The target is a bacterial tetratricopeptide repeat protein: MSTETHTNASEEPVQASVSLGVADLLKEGDGLAREKKWSEALERYRAAVAFEPANAHIHFLIGSCHFKLNEGPQAREALFRAVSLDPANEKIRTWIYRITGMYPGGQVPEA

The starting nanobody, numbered sequentially along its chain, is: DVQLVESGGGLVQPGGSLRLSCAASESISGEYANAWYRQGPGEQRELVAVIFSEGKKVYADSVKGRFTISRDNAKNMVYLLMSNLRPEDTAVYYCNRLSYSPWGQGTQVTVSS

Co-folded model of the target and the binder:
């Protein structure tokens, strides 16, 4: 694992403030989502995606939160971003079709 | 639409301190996350600090222990207190609501001896 020590030295900050590590933000966001705190989960996922803007999974989570918040246009934007970043992932494409009625790369049957 | 205006940048020596301010153009509650980003010359804009809607704070590893984000809801202000500044902190700093708001002009911070 990475270069950090387990001490509380200035160069290895393990403190009350949470690191902007992607894994920690996703774990926290997932916990909030399980509690149906969609807006708070979305905040974590948006922070995480700033670190990994090409991570399709994070964009998918963002879209899922927007969907739960009944924010259709934002949900579709994030979900299509997710599939554009990982177009070979049939699980993501199938999920997007089930949620949006649109199959990425093809004609939208709904309209 | 909320607009956020950054200020407080300037030229500072390594090891110095600076406080950036972010003023909202419309009334805000403390119910939204607020964040500071920075963009150095030829670099991508990167997230450096977040204060979440419930008050939890997180920082990029590169600034942890040196930067402090805070919020004053009564004044509709967000702050970034920067200490022990280094040349690599040179950047245009932007505040934003995790991409919920339009980007402002930013405020330039230059750390040079």
């Amino acid at each position: 694992m990475s270069t950090e020590t387990h001490t509380n030295a200035s160069e290895e900050p393990v403190q009350a403030s949470v690191s902007l590590g992607v894994a920690d933000l996703l774990k926290e966001g997932d916990g909030l989502a399980r509690e149906k705190k969609w807006s708070e989960a979305l905040e974590r996922y948006r922070a995480a995606v700033a670190f990994e803007p090409a991570n399709a999974h994070i964009h998918f989570l963002i879209g899922s939160c927007h969907f739960k918040l009944n924010e259709g246009p934002q949900a579709r934007e994030a979900l299509f971003r997710a599939v554009s970043l990982d177009p070979a992932n049939e699980k993501i494409r199938t999920w997007i079709y089930r949620i949006t009625g649109m199959y990425p790369g093809g004609q939208v049957p709904e309209a | 639409d909320v607009q956020l205006v950054e200020s407080g940048g300037g030229l500072v020596q390594p090891g110095g301190s600076l406080r950036l301010s972010c003023a909202a153009s419309e009334s805000i509650s403390g119910e939204y996350a607020n964040a500071w980003y920075r963009q150095g010359p030829g670099e991508q804009r990167e997230l450096v600090a977040v204060i979440f809607s419930e008050g939890k704070k997180v920082y990029a590893d590169s600034v942890k222990g040196r930067f402090t984000i805070s919020r004053d809801n009564a004044k509709n202000m967000v702050y970034l207190l920067m200490s022990n500044l280094r040349p690599e902190d040179t950047a245009v700093y932007y505040c934003n609501r995790l991409s919920y708001s339009p980007w402002g002009q930013g405020t330039q911070v230059t750390v040079s001896s």

All structures and outcomes here come from a computational model, so they are plausible but untested.

Q: The binder's Val50 grazes target Leu20 and Ala47, while Lys56 rests against Val18 and forms a salt bridge with Glu28. What does Val50Gln/Lys56Gly do?

A: The predicted effect is strongly negative, and the model finds no convincing complex. A polar group beside nonpolar residues or the lost salt bridge could be responsible. The starting design remains the template.

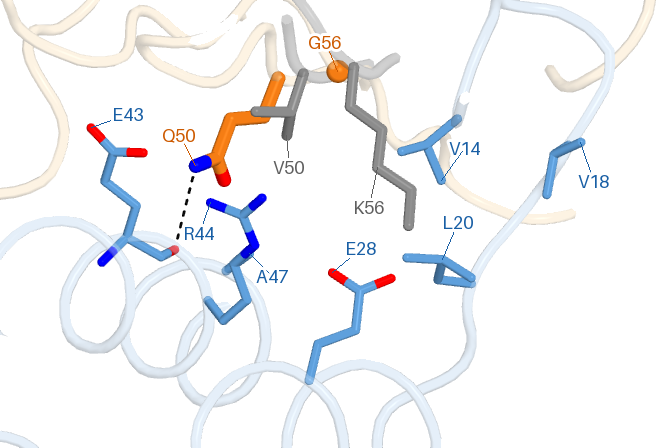
Val50Gln/Lys56Gly near target Leu20, Glu28 and Ala47, with old side chains gray, new ones orange and target residues blue. The close-ups each come from a single predicted structure, whose polar contacts are dashed; the discussion ignores those that don't recur across predictions.

Q: Lys57, in the binder's CDR2, has no stable target contact. How does Lys57Thr fare?

A: The prediction is essentially unchanged. Threonine only brushes target Val18, and the substitution is not kept.

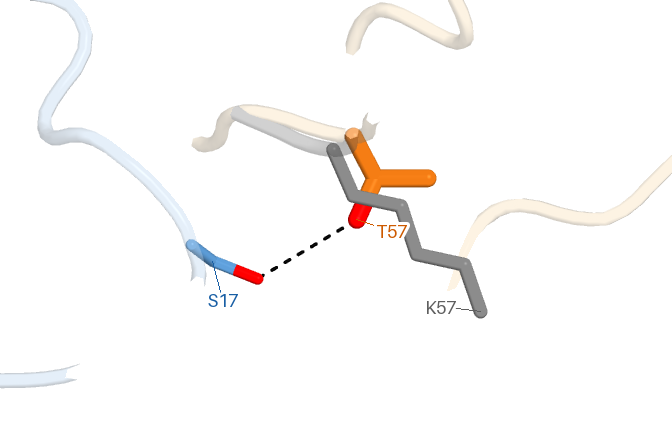
Lys57Thr beside target Ser17.

Q: Binder Tyr32 lightly touches target Glu43, as Val50 does Leu20 and Ala47. What follows from Tyr32Val/Val50Lys?

A: It comes out far behind in the prediction, with no reliable docking. Both rounds that put a longer, polar residue at 50 have gone this way, suggesting that the spot suits a small nonpolar one, though neither tests it alone.

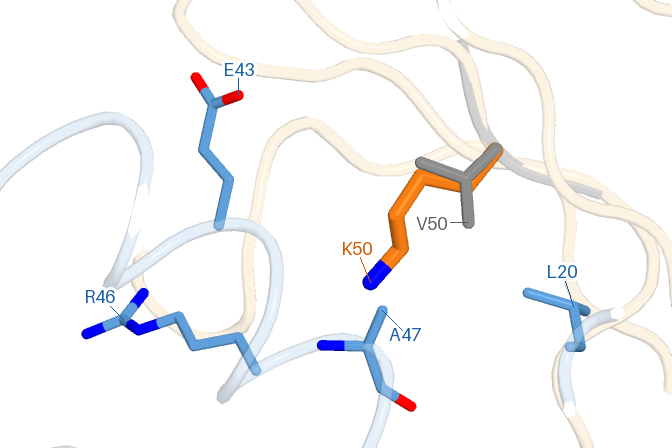
Val50Lys laid onto the template's pose, near target Leu20, Glu43, Arg46 and Ala47.

Q: Binder Ser29 has no steady contact, Tyr32 skims target Glu43, and Val58 lies against Leu20. What about Ser29Leu/Tyr32His/Val58His?

A: This design is predicted to bind more tightly and becomes the template. His58 reaches target Val18, Leu20 and Leu25 and hydrogen bonds to Glu28, while contacts at 29 and 32 are unchanged. A ring that both packs and hydrogen bonds may help, but the three substitutions cannot be separated.

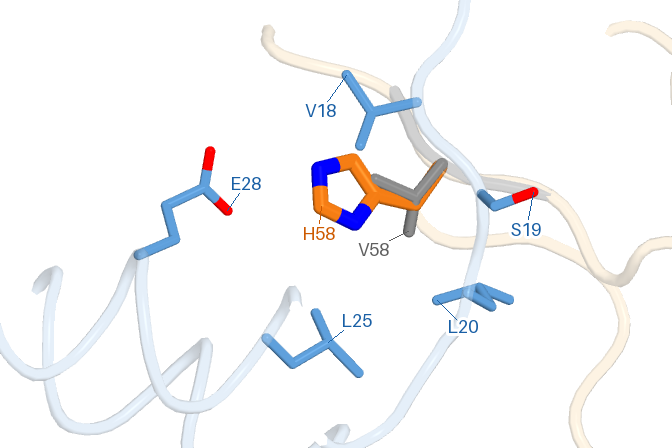
Val58His among target Val18, Leu20, Leu25 and Glu28, with the old binder laid onto the new pose.

Q: Ser99, in the binder's CDR3, only just reaches target Arg46. What does Ser99Gly do?

A: The predicted effect is positive, and Gly99 joins the template. The binder shifts, yet this contact stays faint and does not explain the gain. Glycine may let the loop settle more comfortably.

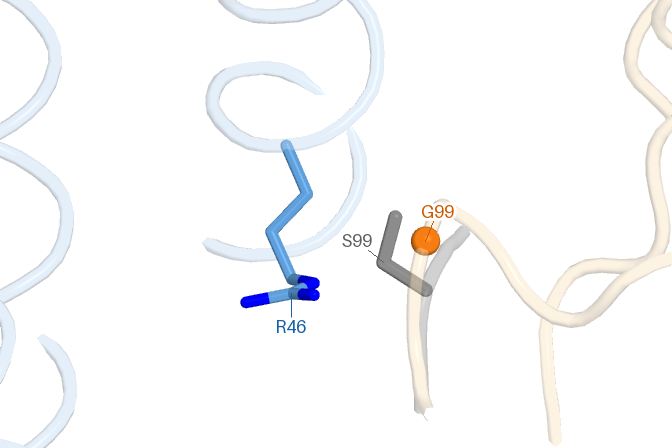
Ser99Gly beside target Arg46, with the old binder laid onto the new pose.

Q: Binder Gly99 hardly touches target Arg46. How does Gly99Gln compare?

A: It is predicted to bind more weakly, so glycine stays. Glutamine adds no real contact with Arg46. In the shifted pose, binder His58 regains a hydrogen bond to target Glu28, but binder Glu54 approaches the like-charged Glu40. Position 99 seems to prefer flexibility or little bulk.

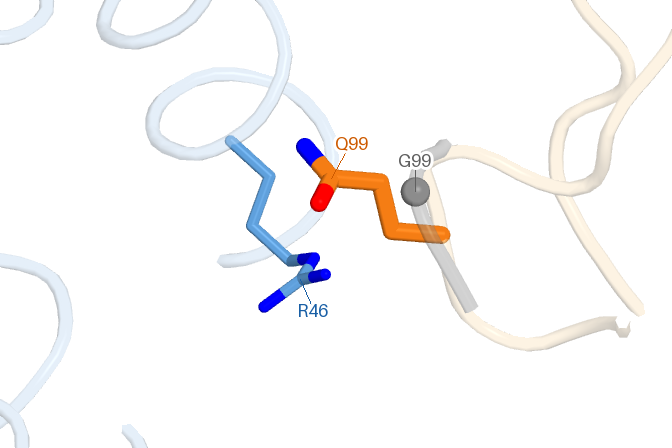
Gly99Gln beside target Arg46, with the old binder laid onto the new pose.

Q: Binder Leu98 nestles against target Glu43, Arg46 and Ala47, and its backbone hydrogen bonds to Arg46. What happens with Leu98Ile?

A: The isomer comes out far behind in the prediction. Ile98 keeps Arg46 and Ala47 but loses Glu43 and the hydrogen bond. The binder moves, pulling its Tyr100 off Arg46 and bringing its Glu54 near target Glu40. Branching next to the backbone probably spoils the fit.

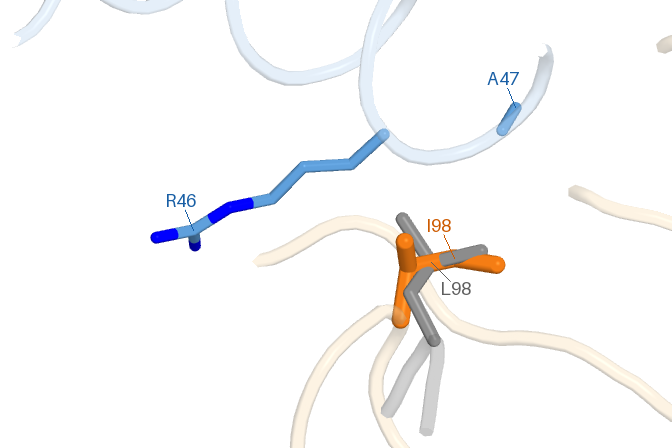
Leu98Ile against target Arg46 and Ala47, with the old binder laid onto the new pose.

Q: Binder Ser53 hydrogen bonds to target Glu43 through backbone and side chain, His58 now leans on Leu25, and Tyr100 on Arg46. What does Ser53Lys/His58Thr/Tyr100Asp bring?

A: The predicted effect is negative. In a shifted pose, Lys53 hydrogen bonds to target Ser39 and lies along Glu40 and Glu43, Thr58 scarcely reaches Leu25, and Asp100 forms a salt bridge with Arg46. These gains apparently do not repay the lost Glu43 hydrogen bonds and Leu25 packing.

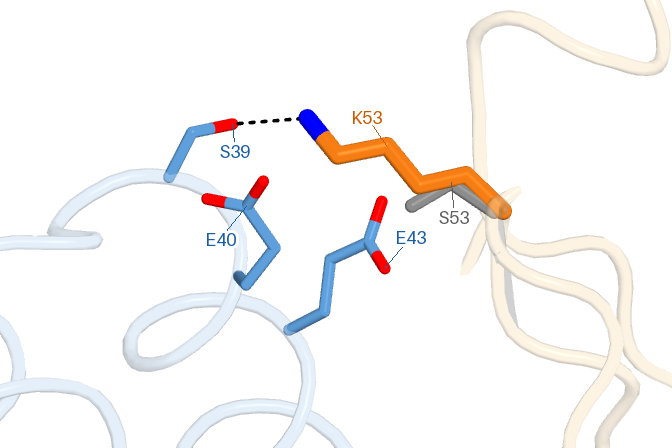
Ser53Lys near target Ser39, Glu40 and Glu43, with the old binder laid onto the new pose.

Q: Binder Phe52 contacts target Leu25, Glu43, Arg44 and Ala47, and Tyr100 rests on Arg46. How does Phe52Thr/Tyr100Ile fare?

A: It falls far behind in the prediction, and the model cannot place it with confidence. Two rings that can lie along nonpolar side-chain carbons are removed together, so either loss could matter.

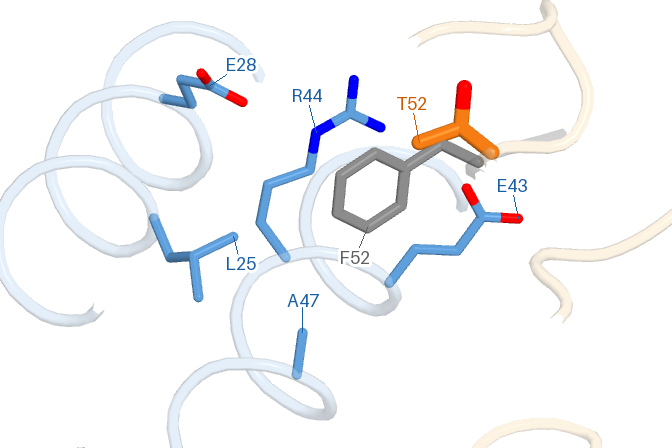
Phe52Thr laid onto the template's pose, near target Leu25, Glu43, Arg44 and Ala47.

Q: Binder Glu54 forms a salt bridge with target Arg44 but sits near the like-charged Glu43, and Lys56 pairs with Glu28. What does Glu54Lys/Lys56Arg do?

A: The prediction stays about level, and the template stands. Lys54 gives up both the repulsion and the salt bridge to lie against Glu40, while Arg56 keeps the Glu28 pairing. As the pose shifts, binder His58 gains a hydrogen bond to Glu28 and binder Ala33 loses one to Glu43. The trades may simply cancel.

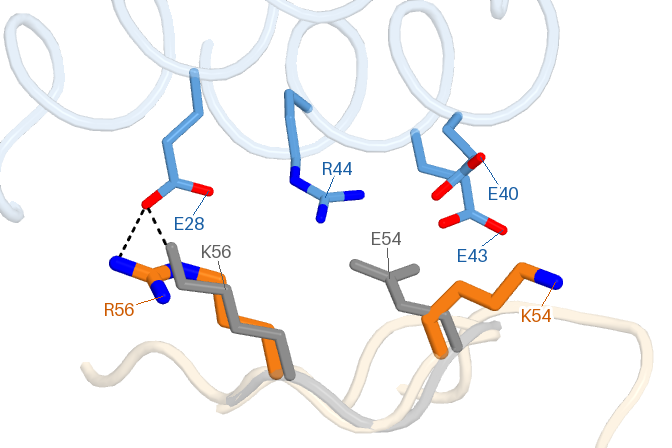
Glu54Lys/Lys56Arg near target Glu28, Glu40, Glu43 and Arg44.

Q: Binder Phe52 and Leu98 both press on target Glu43 and Ala47, and touch Arg44 and Arg46 respectively. What comes of Phe52Glu/Leu98Asp?

A: The predicted effect is severely negative, leaving no credible pose. Despite the nearby arginines, two acids probably make poor replacements for nonpolar packing, especially beside Glu43.

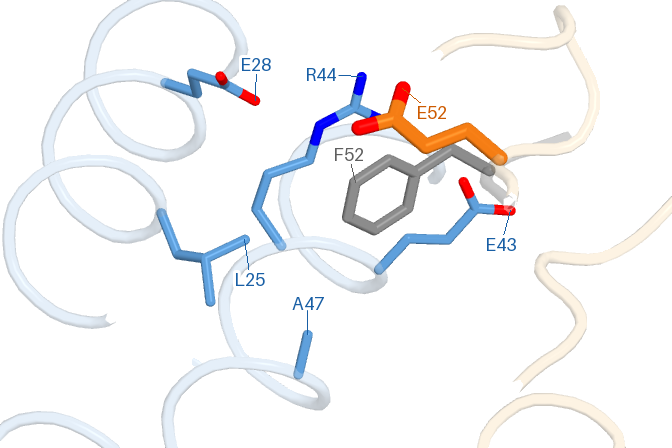
Phe52Glu laid onto the template's pose, near target Leu25, Glu43, Arg44 and Ala47.

Q: Binder Leu98 sits against target Glu43, Arg46 and Ala47, with Tyr100 also on Arg46. What about Leu98Trp/Tyr100Lys?

A: This variant is predicted to bind much more weakly. Trp98 loses Ala47 and the backbone hydrogen bond, and Lys100 finds no lasting partner. The shift takes binder Ala33 off Glu43 and binder Leu47 off Ala47, and puts binder Lys56 near target Arg44. Tryptophan may be too bulky, and Arg46 may repel the new lysine.

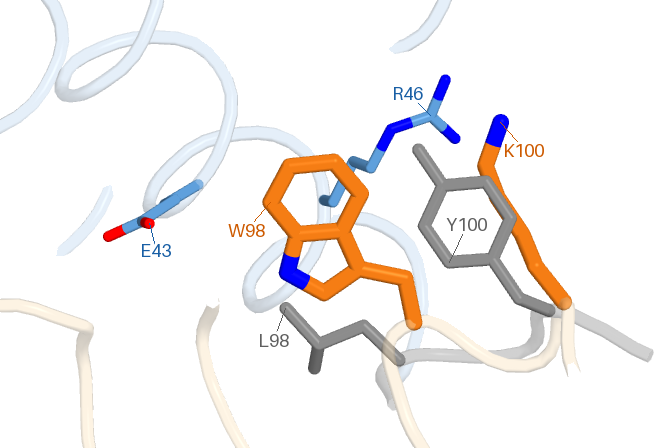
Leu98Trp/Tyr100Lys near target Glu43 and Arg46, with the old binder laid onto the new pose.

Q: Binder Glu54 lies between attraction to target Arg44 and repulsion from Glu43, while Lys56 forms a salt bridge with Glu28. What does Glu54Asp/Lys56Gly do?

A: It comes out ahead in the prediction and becomes the template. In the adjusted pose, the shorter Asp54 keeps the Arg44 salt bridge without crowding Glu43, which may explain the gain. Gly56 just grazes Arg44. The Glu28 salt bridge is evidently dispensable here, which points suspicion for the first round toward Val50Gln.

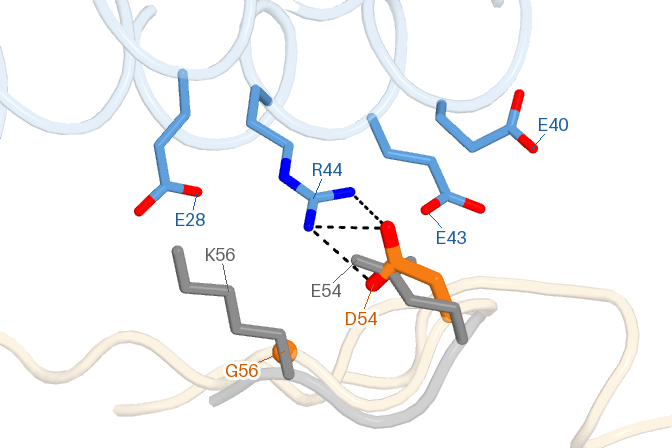
Glu54Asp/Lys56Gly near target Glu28, Glu40, Glu43 and Arg44.

Q: Binder Phe52 still spans target Leu25, Glu43, Arg44 and Ala47. How does Phe52Ala compare?

A: The predicted effect is strongly negative, with no dependable complex. This single substitution isolates the ring's importance: a methyl group presumably cannot fill the space among those residues.

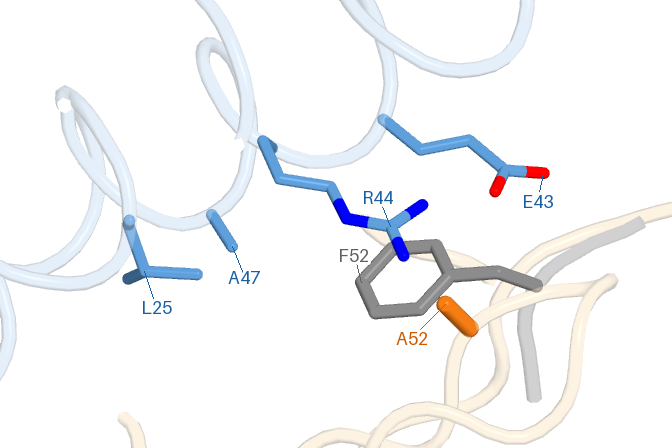
Phe52Ala facing target Leu25, Glu43, Arg44 and Ala47.

Q: Gly30, in the binder's CDR1, makes no persistent contact. What does Gly30Ser do?

A: It makes no appreciable difference to the prediction and is not kept. Serine also stays clear of the target.

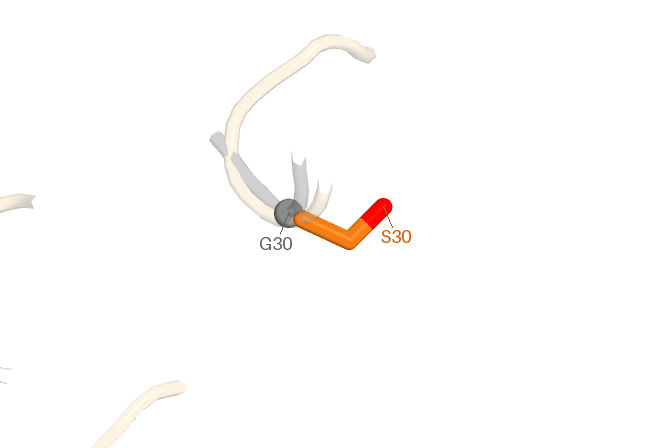
Gly30Ser, with no target residue close enough to be drawn.

Q: Binder Phe52 meets target Leu25, Glu43, Arg44 and Ala47, while Gly99 brushes Arg46. What follows from Phe52His/Gly99Arg?

A: The pair lands far behind in the prediction, without a trustworthy pose. Histidine may be too small and polar to replace phenylalanine, and arginine brings bulk and like charge toward Arg46. Either could be the cause.

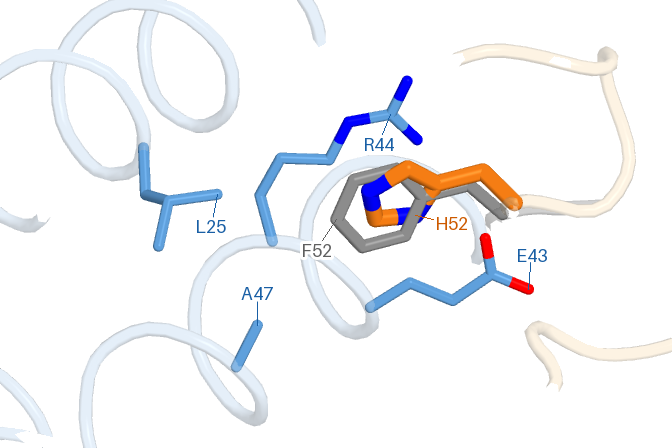
Phe52His laid onto the template's pose, near target Leu25, Glu43, Arg44 and Ala47.

The best design carries Ser29Leu/Tyr32His/Glu54Asp/Lys56Gly/Val58His/Ser99Gly and comes out far ahead of the start in the prediction, with a confidently modelled interface: DVQLVESGGGLVQPGGSLRLSCAASESILGEHANAWYRQGPGEQRELVAVIFSDGGKHYADSVKGRFTISRDNAKNMVYLLMSNLRPEDTAVYYCNRLGYSPWGQGTQVTVSS

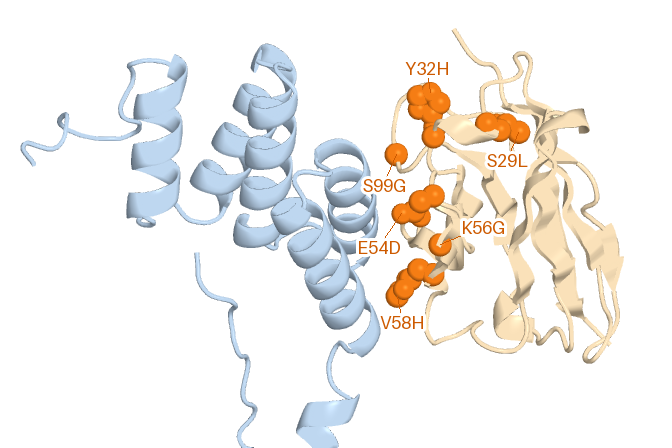
The final complex, with the target pale blue, the binder pale orange and side chains that differ from the start as orange spheres.

The predictions favor a binder that grips the target's helical surface around Glu43, Arg44, Arg46 and Ala47 with well-fitted nonpolar side chains. Binder Phe52 and Leu98 matter most clearly, since every variant replacing either falls far behind. Around them, binder Ala33 and Ser53 hydrogen bond to Glu43, a short acid at 54 pairs with Arg44, and Tyr100 rests on Arg46. Binder His58, Leu47 and Ala60 together cover the nonpolar stretch formed by target Gly21, Leu25, Ala47, Ala50 and Phe51.

The predictions also favor glycine at binder position 99 and, less certainly, a small nonpolar residue at 50, while 30, 56 and 57 appear tolerant. They argue against shrinking the ring at 52, reshaping the side chain at 98, adding bulk at 99, or trading snug packing and hydrogen bonds for a new salt bridge.